Fitting a helical minibinder to a STAS domain

The site considered here, on a STAS domain-containing protein from Betaproteobacteria, poses a problem of mixed chemistry. Its helices expose leucine, isoleucine and alanine among polar and charged side chains, so a partner has to cover nonpolar surface while leaving the polar groups with water or other hydrogen-bond partners. All structures and outcomes below are computed rather than measured, with each sequence change judged by how a prediction model scores the interface.

The target sequence is: MPTSAARLALLEEMTIYQAQAQKAQLLAALAATEALDLDLAAVPEIDTAGLQLLLLLKREALQQGKQLTIVGHSPNVQRVLDFCHLASVFGDPMLISAQG

The starting binder, of 87 residues, is: SEEETLNKYKELLKAILVMFEAFIKEPDTDKLLSLRDRIEKLIAFTIEILEEMAGGDKELKKILEFHKEVADELVKVMDKRQKEANQ

Predicted starting complex, target first:
Amino acid sequence: MPTSAARLALLEEMTIYQAQAQKAQLLAALAATEALDLDLAAVPEIDTAGLQLLLLLKREALQQGKQLTIVGHSPNVQRVLDFCHLASVFGDPMLISAQG
Amino acid sequence: SEEETLNKYKELLKAILVMFEAFIKEPDTDKLLSLRDRIEKLIAFTIEILEEMAGGDKELKKILEFHKEVADELVKVMDKRQKEANQ
Repeated sequence: MPTSAARLALLEEMTIYQAQAQKAQLLAALAATEALDLDLAAVPEIDTAGLQLLLLLKREALQQGKQLTIVGHSPNVQRVLDFCHLASVFGDPMLISAQG
Repeated sequence: SEEETLNKYKELLKAILVMFEAFIKEPDTDKLLSLRDRIEKLIAFTIEILEEMAGGDKELKKILEFHKEVADELVKVMDKRQKEANQ
């Protein structure tokens, strides 16, 4: 049994067309652990619905005293997070400056 | 912080408004309808998420009501643009 962080890797795009299914998946994964490592390296695209899911998940984690960390980004996901100034919300500030 | 949270939601709304600008300028009727469908779904999902997050939080409730007002205005403008495209 993991004693630190549970890990979830998403394998599909995080867009409005997957948002309801992914919302249920992410909230269930967070509910089952005290710390969640979310791996987005295989996510080819993200839109504002996907960003909303990440913000929701972060707020839920904070309210429950749980840890949420994004441990991987595809290039497109990284670009969108940088554009919306959201990388610092989910972990390492160095992801914000990867292009500089 | 509450100001940082407000700014993040403003950034997310800006992304929807960029898509709305593309809708207004789109000359192809099939693409126009596709963009409208996506904009409507994105706004509805944003409102759904804000409703779930707001609870008794006064600042998030203000953000929620602002997004509802924006949604109403966007629908009116999209209706007008579509009506003009069909004439």

In the starting model, the binder's first helix lies against target Leu51, Gln52, Leu55, Leu86 and Val89. Its second helix covers target Ile16, Ala49, Leu53 and Leu56, with salt bridges to Lys23 and Asp47. Each mutant is made from, and compared with, the best design so far, called the working design. Edits always refer to binder positions.

The first mutant combines K8L, Y9H and L12M, and it is superior by the score. All three edits lie in the first helix. Leu8 gives up the lysine's hydrogen bond to the backbone of target His85 and rests against target Cys84 and Leu86. Met12 keeps the leucine's contacts with target Leu51 and Gln52 and adds Thr48 and Leu55, while His9 only grazes target Gln52. Better nonpolar coverage may explain the gain, though no single edit can be credited. This mutant becomes the working design.

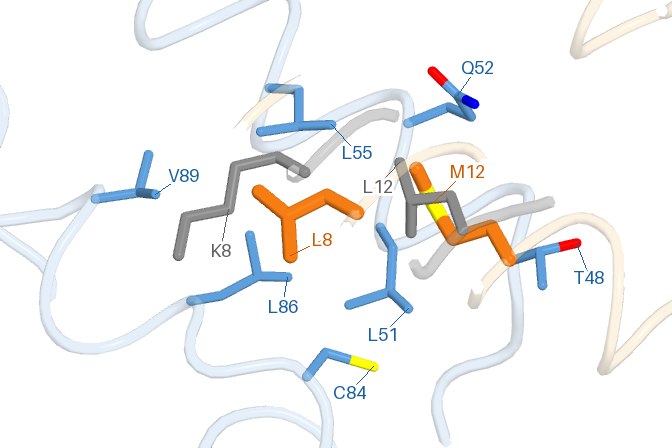
L12M and K8L beside target Thr48, Leu51, Gln52, Leu55, Cys84 and Leu86, with old side chains gray, new ones orange and target residues blue. Dashes in these pictures mark polar contacts in a single prediction; some don't hold up in repeat predictions, and the text doesn't count them.

With H9Y, M12L, V18A and M53F, computed binding goes down. Binder Tyr9 gains a hydrogen bond to target Gln52, but Leu12 lacks the methionine's contacts with target Leu51 and Leu55, and Phe53 loses a backbone hydrogen bond to target Arg59. Position 18 has no steady contact either way. The losses seem to outweigh the gain, and the edits are discarded.

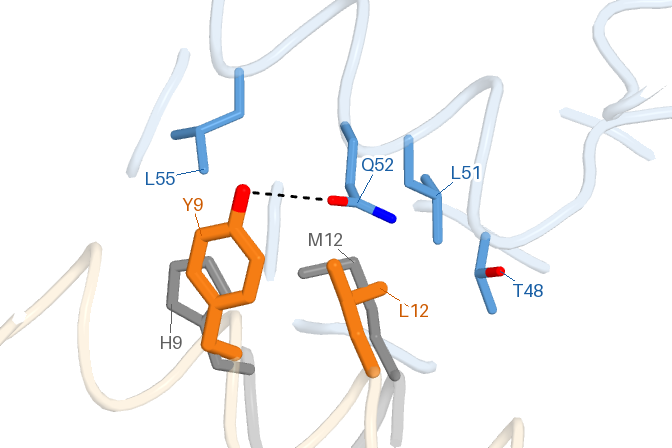
M12L and H9Y with target Thr48, Leu51, Gln52 and Leu55.

The next mutant carries H9Y, A22G, A44P and K58E, and computed binding goes up. Tyr9, longer than the histidine, hydrogen-bonds to target Gln52 and lies against Leu55. The start of the first helix also engages, with binder Glu2, Glu4 and Thr5 meeting target Gln63, Val89 and Lys58, respectively. The other edited positions make no steady target contact, so tyrosine is the most visible explanation, although glycine and proline could alter the shape of the helices. All four edits are carried forward.

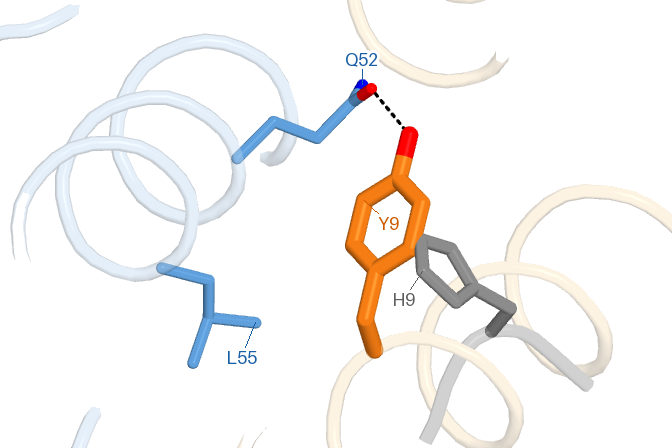
H9Y near target Gln52 and Leu55, with the old binder laid onto the new pose.

L42P alone is far inferior by the score. Proline still touches target Ile16 and Ala49, as the leucine does, but the binder shifts and the new contacts at the start of its first helix disappear. Proline cannot donate a backbone hydrogen bond and probably distorts the second helix here, even though the design accommodates one at position 44. Leu42 stays.

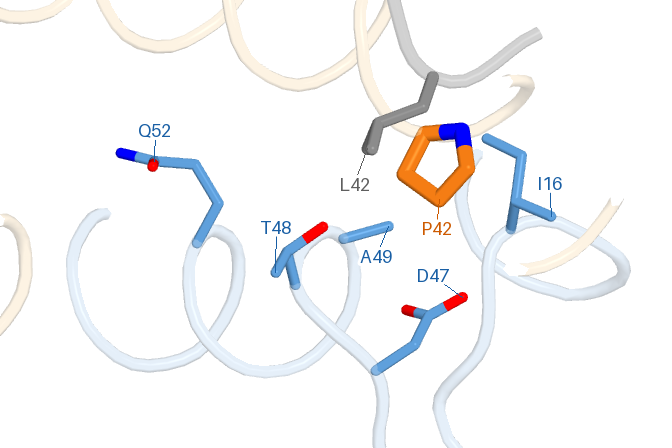
L42P among target Ile16, Asp47, Thr48, Ala49 and Gln52.

Combining L8K, M12L and P44A sends computed binding sharply down. The model cannot place this binder with confidence, so its contacts cannot be interpreted. In the working design, Leu8 lies on target Leu86 and Val89, where a charged lysine is plausibly less suitable, but the three effects are not separated. None of the edits is kept.

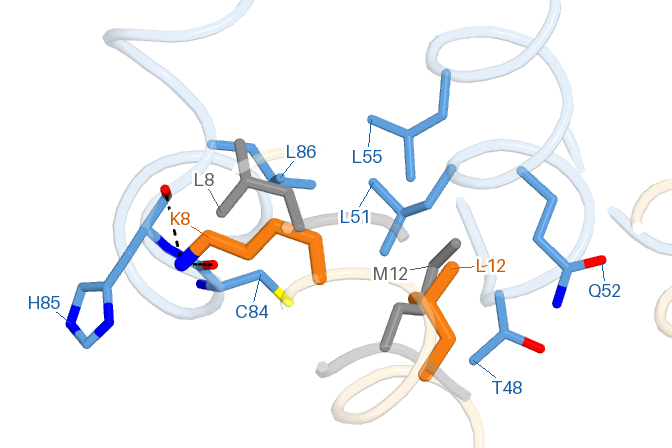
M12L and L8K with target Leu51, Gln52, Leu55, Cys84, His85 and Leu86.

A mutant bearing E2P, Y9A and I49V is far inferior by the score and is set aside. No reliable arrangement of the complex emerges. The edits remove the glutamate that pairs with target Arg59 and Gln63, delete the ring that meets target Gln52 and Leu55, and shorten the side chain against target Lys23 and Leu56. Any of these losses could contribute.

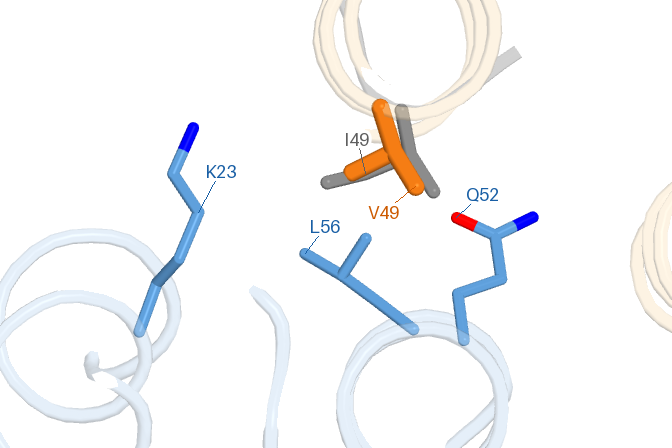
I49V beside target Lys23, Gln52 and Leu56.

When S1Y, E2S and L6Y are made together, computed binding falls steeply. Neither tyrosine finds a steady partner, and Ser2 has neither the charge nor the reach of the glutamate that engages target Arg59 and Gln63. Binder Glu4 and Thr5 also lose contacts, and Tyr9 loses its hydrogen bond to target Gln52. This end of the helix appears to loosen, and the working design stands.

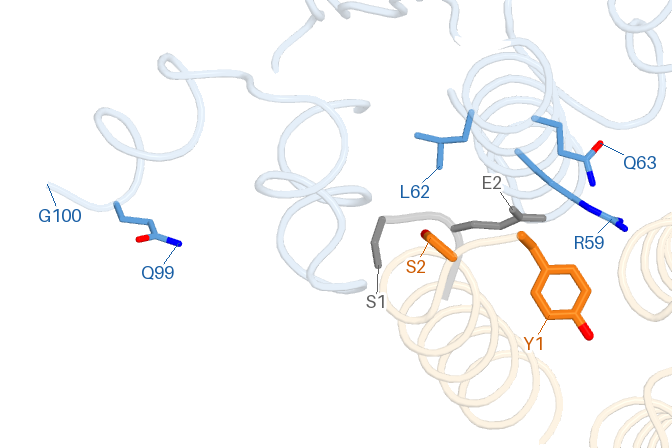
E2S and S1Y with target Arg59, Leu62, Gln63, Gln99 and Gly100.

The combination E4S, M12L, D37V and T46H proves far inferior by the score. Ser4 loses the contact with target Val89, Leu12 misses target Leu51, and Val37 cannot make the aspartate's hydrogen bond to target Tyr17. His46, bulkier than the threonine beside target Gln52, adds a hydrogen bond to target Thr48, and the binder shifts. New polar contacts evidently need not offset what is disturbed around them. The mutant is dropped.

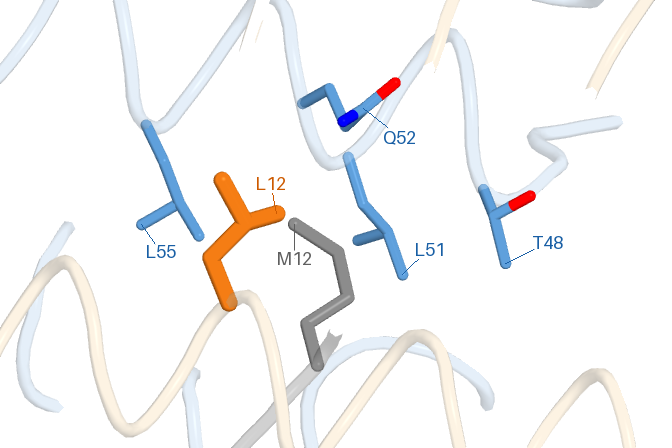
M12L against target Thr48, Leu51, Gln52 and Leu55.

D37M by itself lowers computed binding greatly and is rejected. Asp37, in the second helix, hydrogen-bonds to target Tyr17, whereas with methionine the binder's placement becomes uncertain. A carboxylate is a good acceptor for a tyrosine hydroxyl and a thioether a poor one, so this isolated edit suggests that the polar pairing matters.

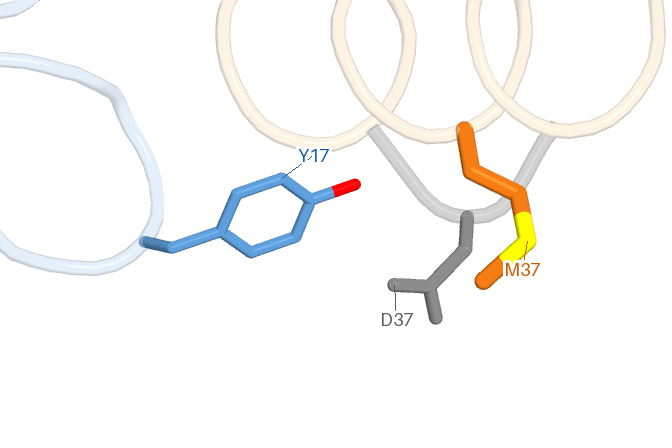
D37M next to target Tyr17.

With T5M, L8Y, K41M and I49M, the design is far inferior by the score. The binder adopts a different orientation. Position 41 moves from target Ile16 and Tyr17 to the patch around Leu51 and Leu55, and position 8 leaves target Leu86 for Lys58, Arg59 and Leu62. Met5 reaches target Leu62 and Gln63, while Met49 only brushes target Arg59. The new side chains may fit the earlier arrangement poorly, and none is retained.

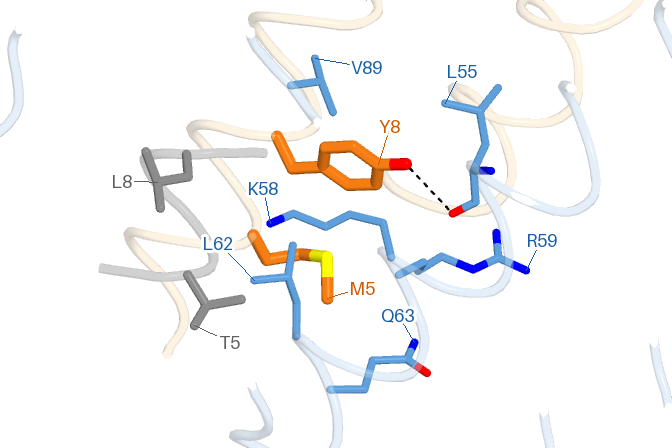
L8Y and T5M near target Leu55, Lys58, Arg59, Leu62, Gln63 and Val89, with the old binder laid onto the new pose.

L17V leaves computed binding essentially unchanged. Neither side chain at this first-helix position makes steady contact with the target, which fits the neutral result. The working design keeps its leucine.

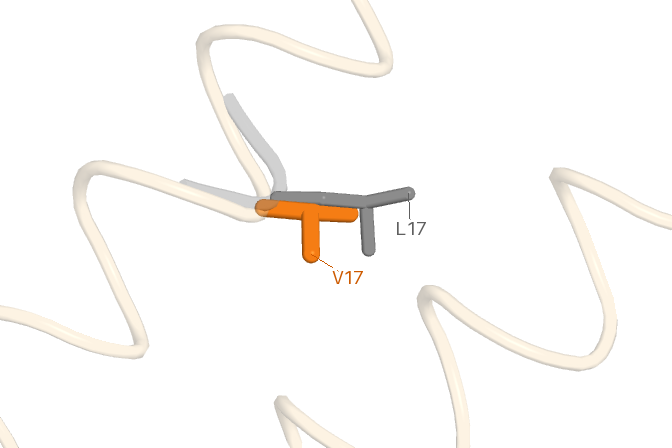
L17V, with no target residue close enough to be drawn.

After the single edit F45M, computed binding drops a long way. Phe45, in the second helix, sits among target Ile16, Ala19, Gln20, Ala49 and Leu53, and the methionine mutant has no dependable docking position. Both residues are hydrophobic, so the broad, rigid shape of the ring probably matters as well. Phenylalanine remains.

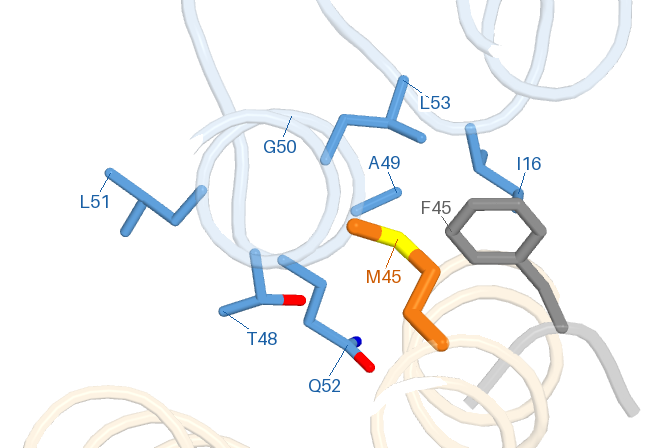
F45M near target Ile16, Ala49, Gln52 and Leu53, with the mutant laid onto the earlier design's pose.

The mutant with E4A, I16F and I49L is much inferior by the score. Binder Phe16 adds target Leu51 to the existing contact with Thr48, but Ala4 no longer reaches target Val89. Leu49 meets target Gln52 instead of Lys23 and Leu56, and neighboring binder Glu48 loses its links to target Gln20 and Lys23. The altered branching at position 49 may unsettle this region, although that edit is not isolated. All three are discarded.

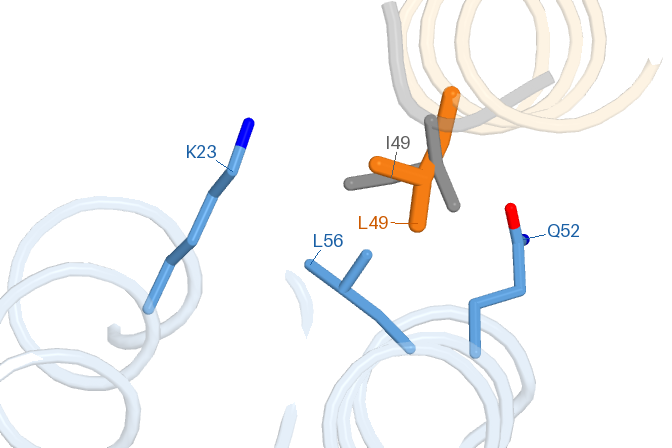
I49L with target Lys23, Gln52 and Leu56.

L42F is about level with the working design by the score. The ring preserves the contacts with target Ile16 and Ala49 and adds Thr48, while binder Lys41 comes off target Ile16. Position 42 thus seems to have room for a larger hydrophobic residue, which supports a backbone explanation for the proline result. With no clear gain, leucine is kept.

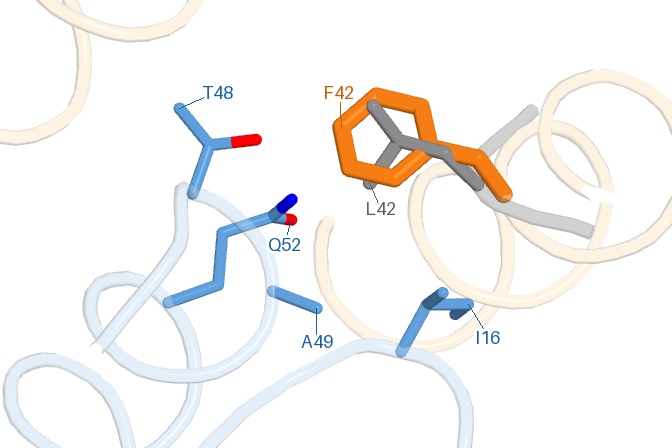
L42F beside target Ile16, Thr48, Ala49 and Gln52.

M12L is next made alone, and computed binding goes up. Leu12 holds the methionine's contacts with target Leu51, Gln52 and Leu55 and adds Thr48, although binder Glu4 leaves target Val89. The less flexible leucine may fit this patch at a lower entropic cost. The same edit appears in three inferior mutants, and its reverse in a superior one, which shows how little a combined result says about each member. Leu12 enters the working design.

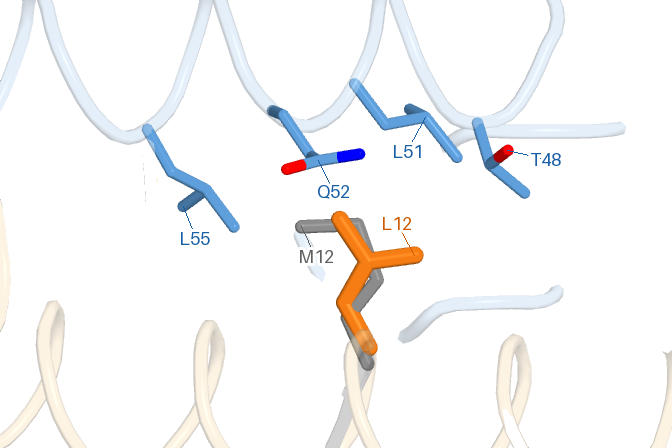
M12L among target Thr48, Leu51, Gln52 and Leu55.

Together, M19R, E52D and M53R give a mutant far inferior by the score, and it is not adopted. Its position on the target is unresolved. In the working design, Glu52 forms a salt bridge with target Lys23, Met53 rests on target Leu56 and Arg59, and Met19 skims target Thr48. Aspartate may be too short for the bridge, and an arginine at position 53 may be repelled by target Arg59.

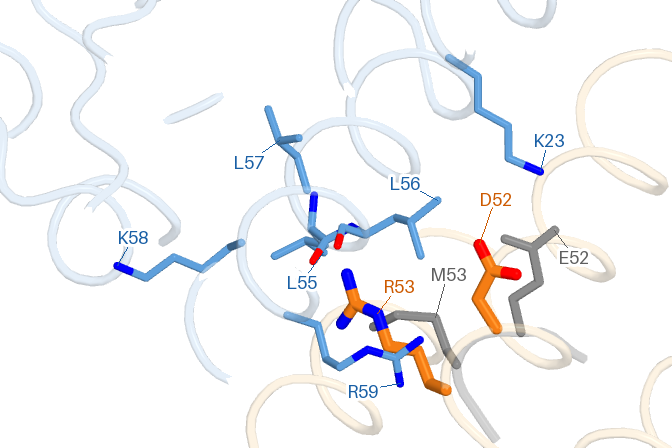
M53R and E52D near target Lys23, Leu55, Leu56 and Arg59, with the mutant laid onto the earlier design's pose.

With L12K, D37E, R38F and F45V, computed binding goes far down. The model again finds no trustworthy placement. The edits put a charge by target Leu51 and Leu55, lengthen the partner of target Tyr17, remove the salt bridge to target Asp47 and replace the ring at position 45 with a small side chain. The last agrees with the F45M result, but any could share the blame, and none is kept.

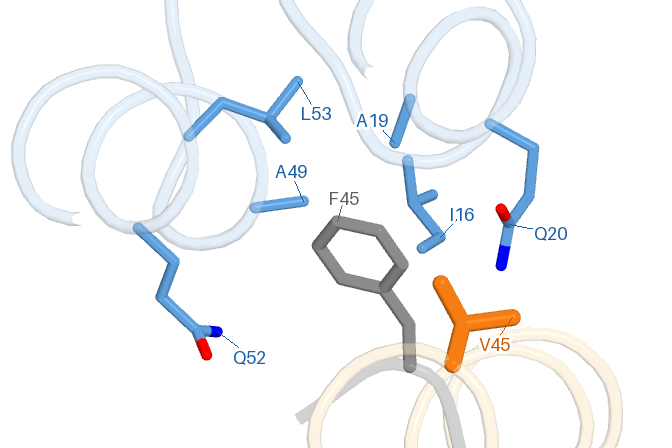
F45V near target Ile16, Ala19, Gln20, Ala49 and Leu53, with the mutant laid onto the earlier design's pose.

The best design overall is the one produced by the lone M12L edit: SEEETLNLYKELLKAILVMFEGFIKEPDTDKLLSLRDRIEKLIPFTIEILEEMAGGDEELKKILEFHKEVADELVKVMDKRQKEANQ

It is far superior to the start by the score, and its interface is predicted with confidence. Because positions 9 and 12 have returned to their original residues, it differs only by K8L, A22G, A44P and K58E. Of these, only Leu8 steadily touches the target. None is tested alone, and the contacts do not fully explain the size of the gain.

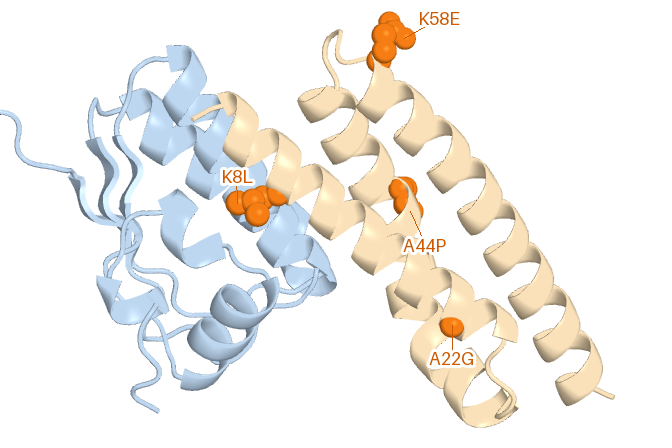
The whole final complex, with the target pale blue, the binder pale orange and the side chains that differ from the start as orange spheres.

For this target, the predictions favor two binder helices presenting a closely fitted hydrophobic center. On the first, they favor leucine at position 8 against target Leu86 and Val89, leucine at 12 over target Leu51 and Leu55, and tyrosine at 9 to hydrogen-bond with target Gln52. On the second, they favor phenylalanine at 45 among target Ile16, Ala19, Ala49 and Leu53, with leucine or phenylalanine at 42. Binder Ile49 and Met53 cover target Leu56, though the evidence for them comes only from combined edits.

Around that center, the predictions favor matched polar partners, most directly binder Asp37 for target Tyr17. The best model also pairs binder Arg38 with target Asp47, binder Thr46 with target Gln52, binder Glu48 and Glu52 with target Lys23, and binder Glu2 with target Gln63. The predictions argue against proline at 42, loss of the ring at 45 and a nonpolar residue at 37. Less directly, they also argue against removing Glu2 or placing positive charges at binder positions 8, 12 and 53.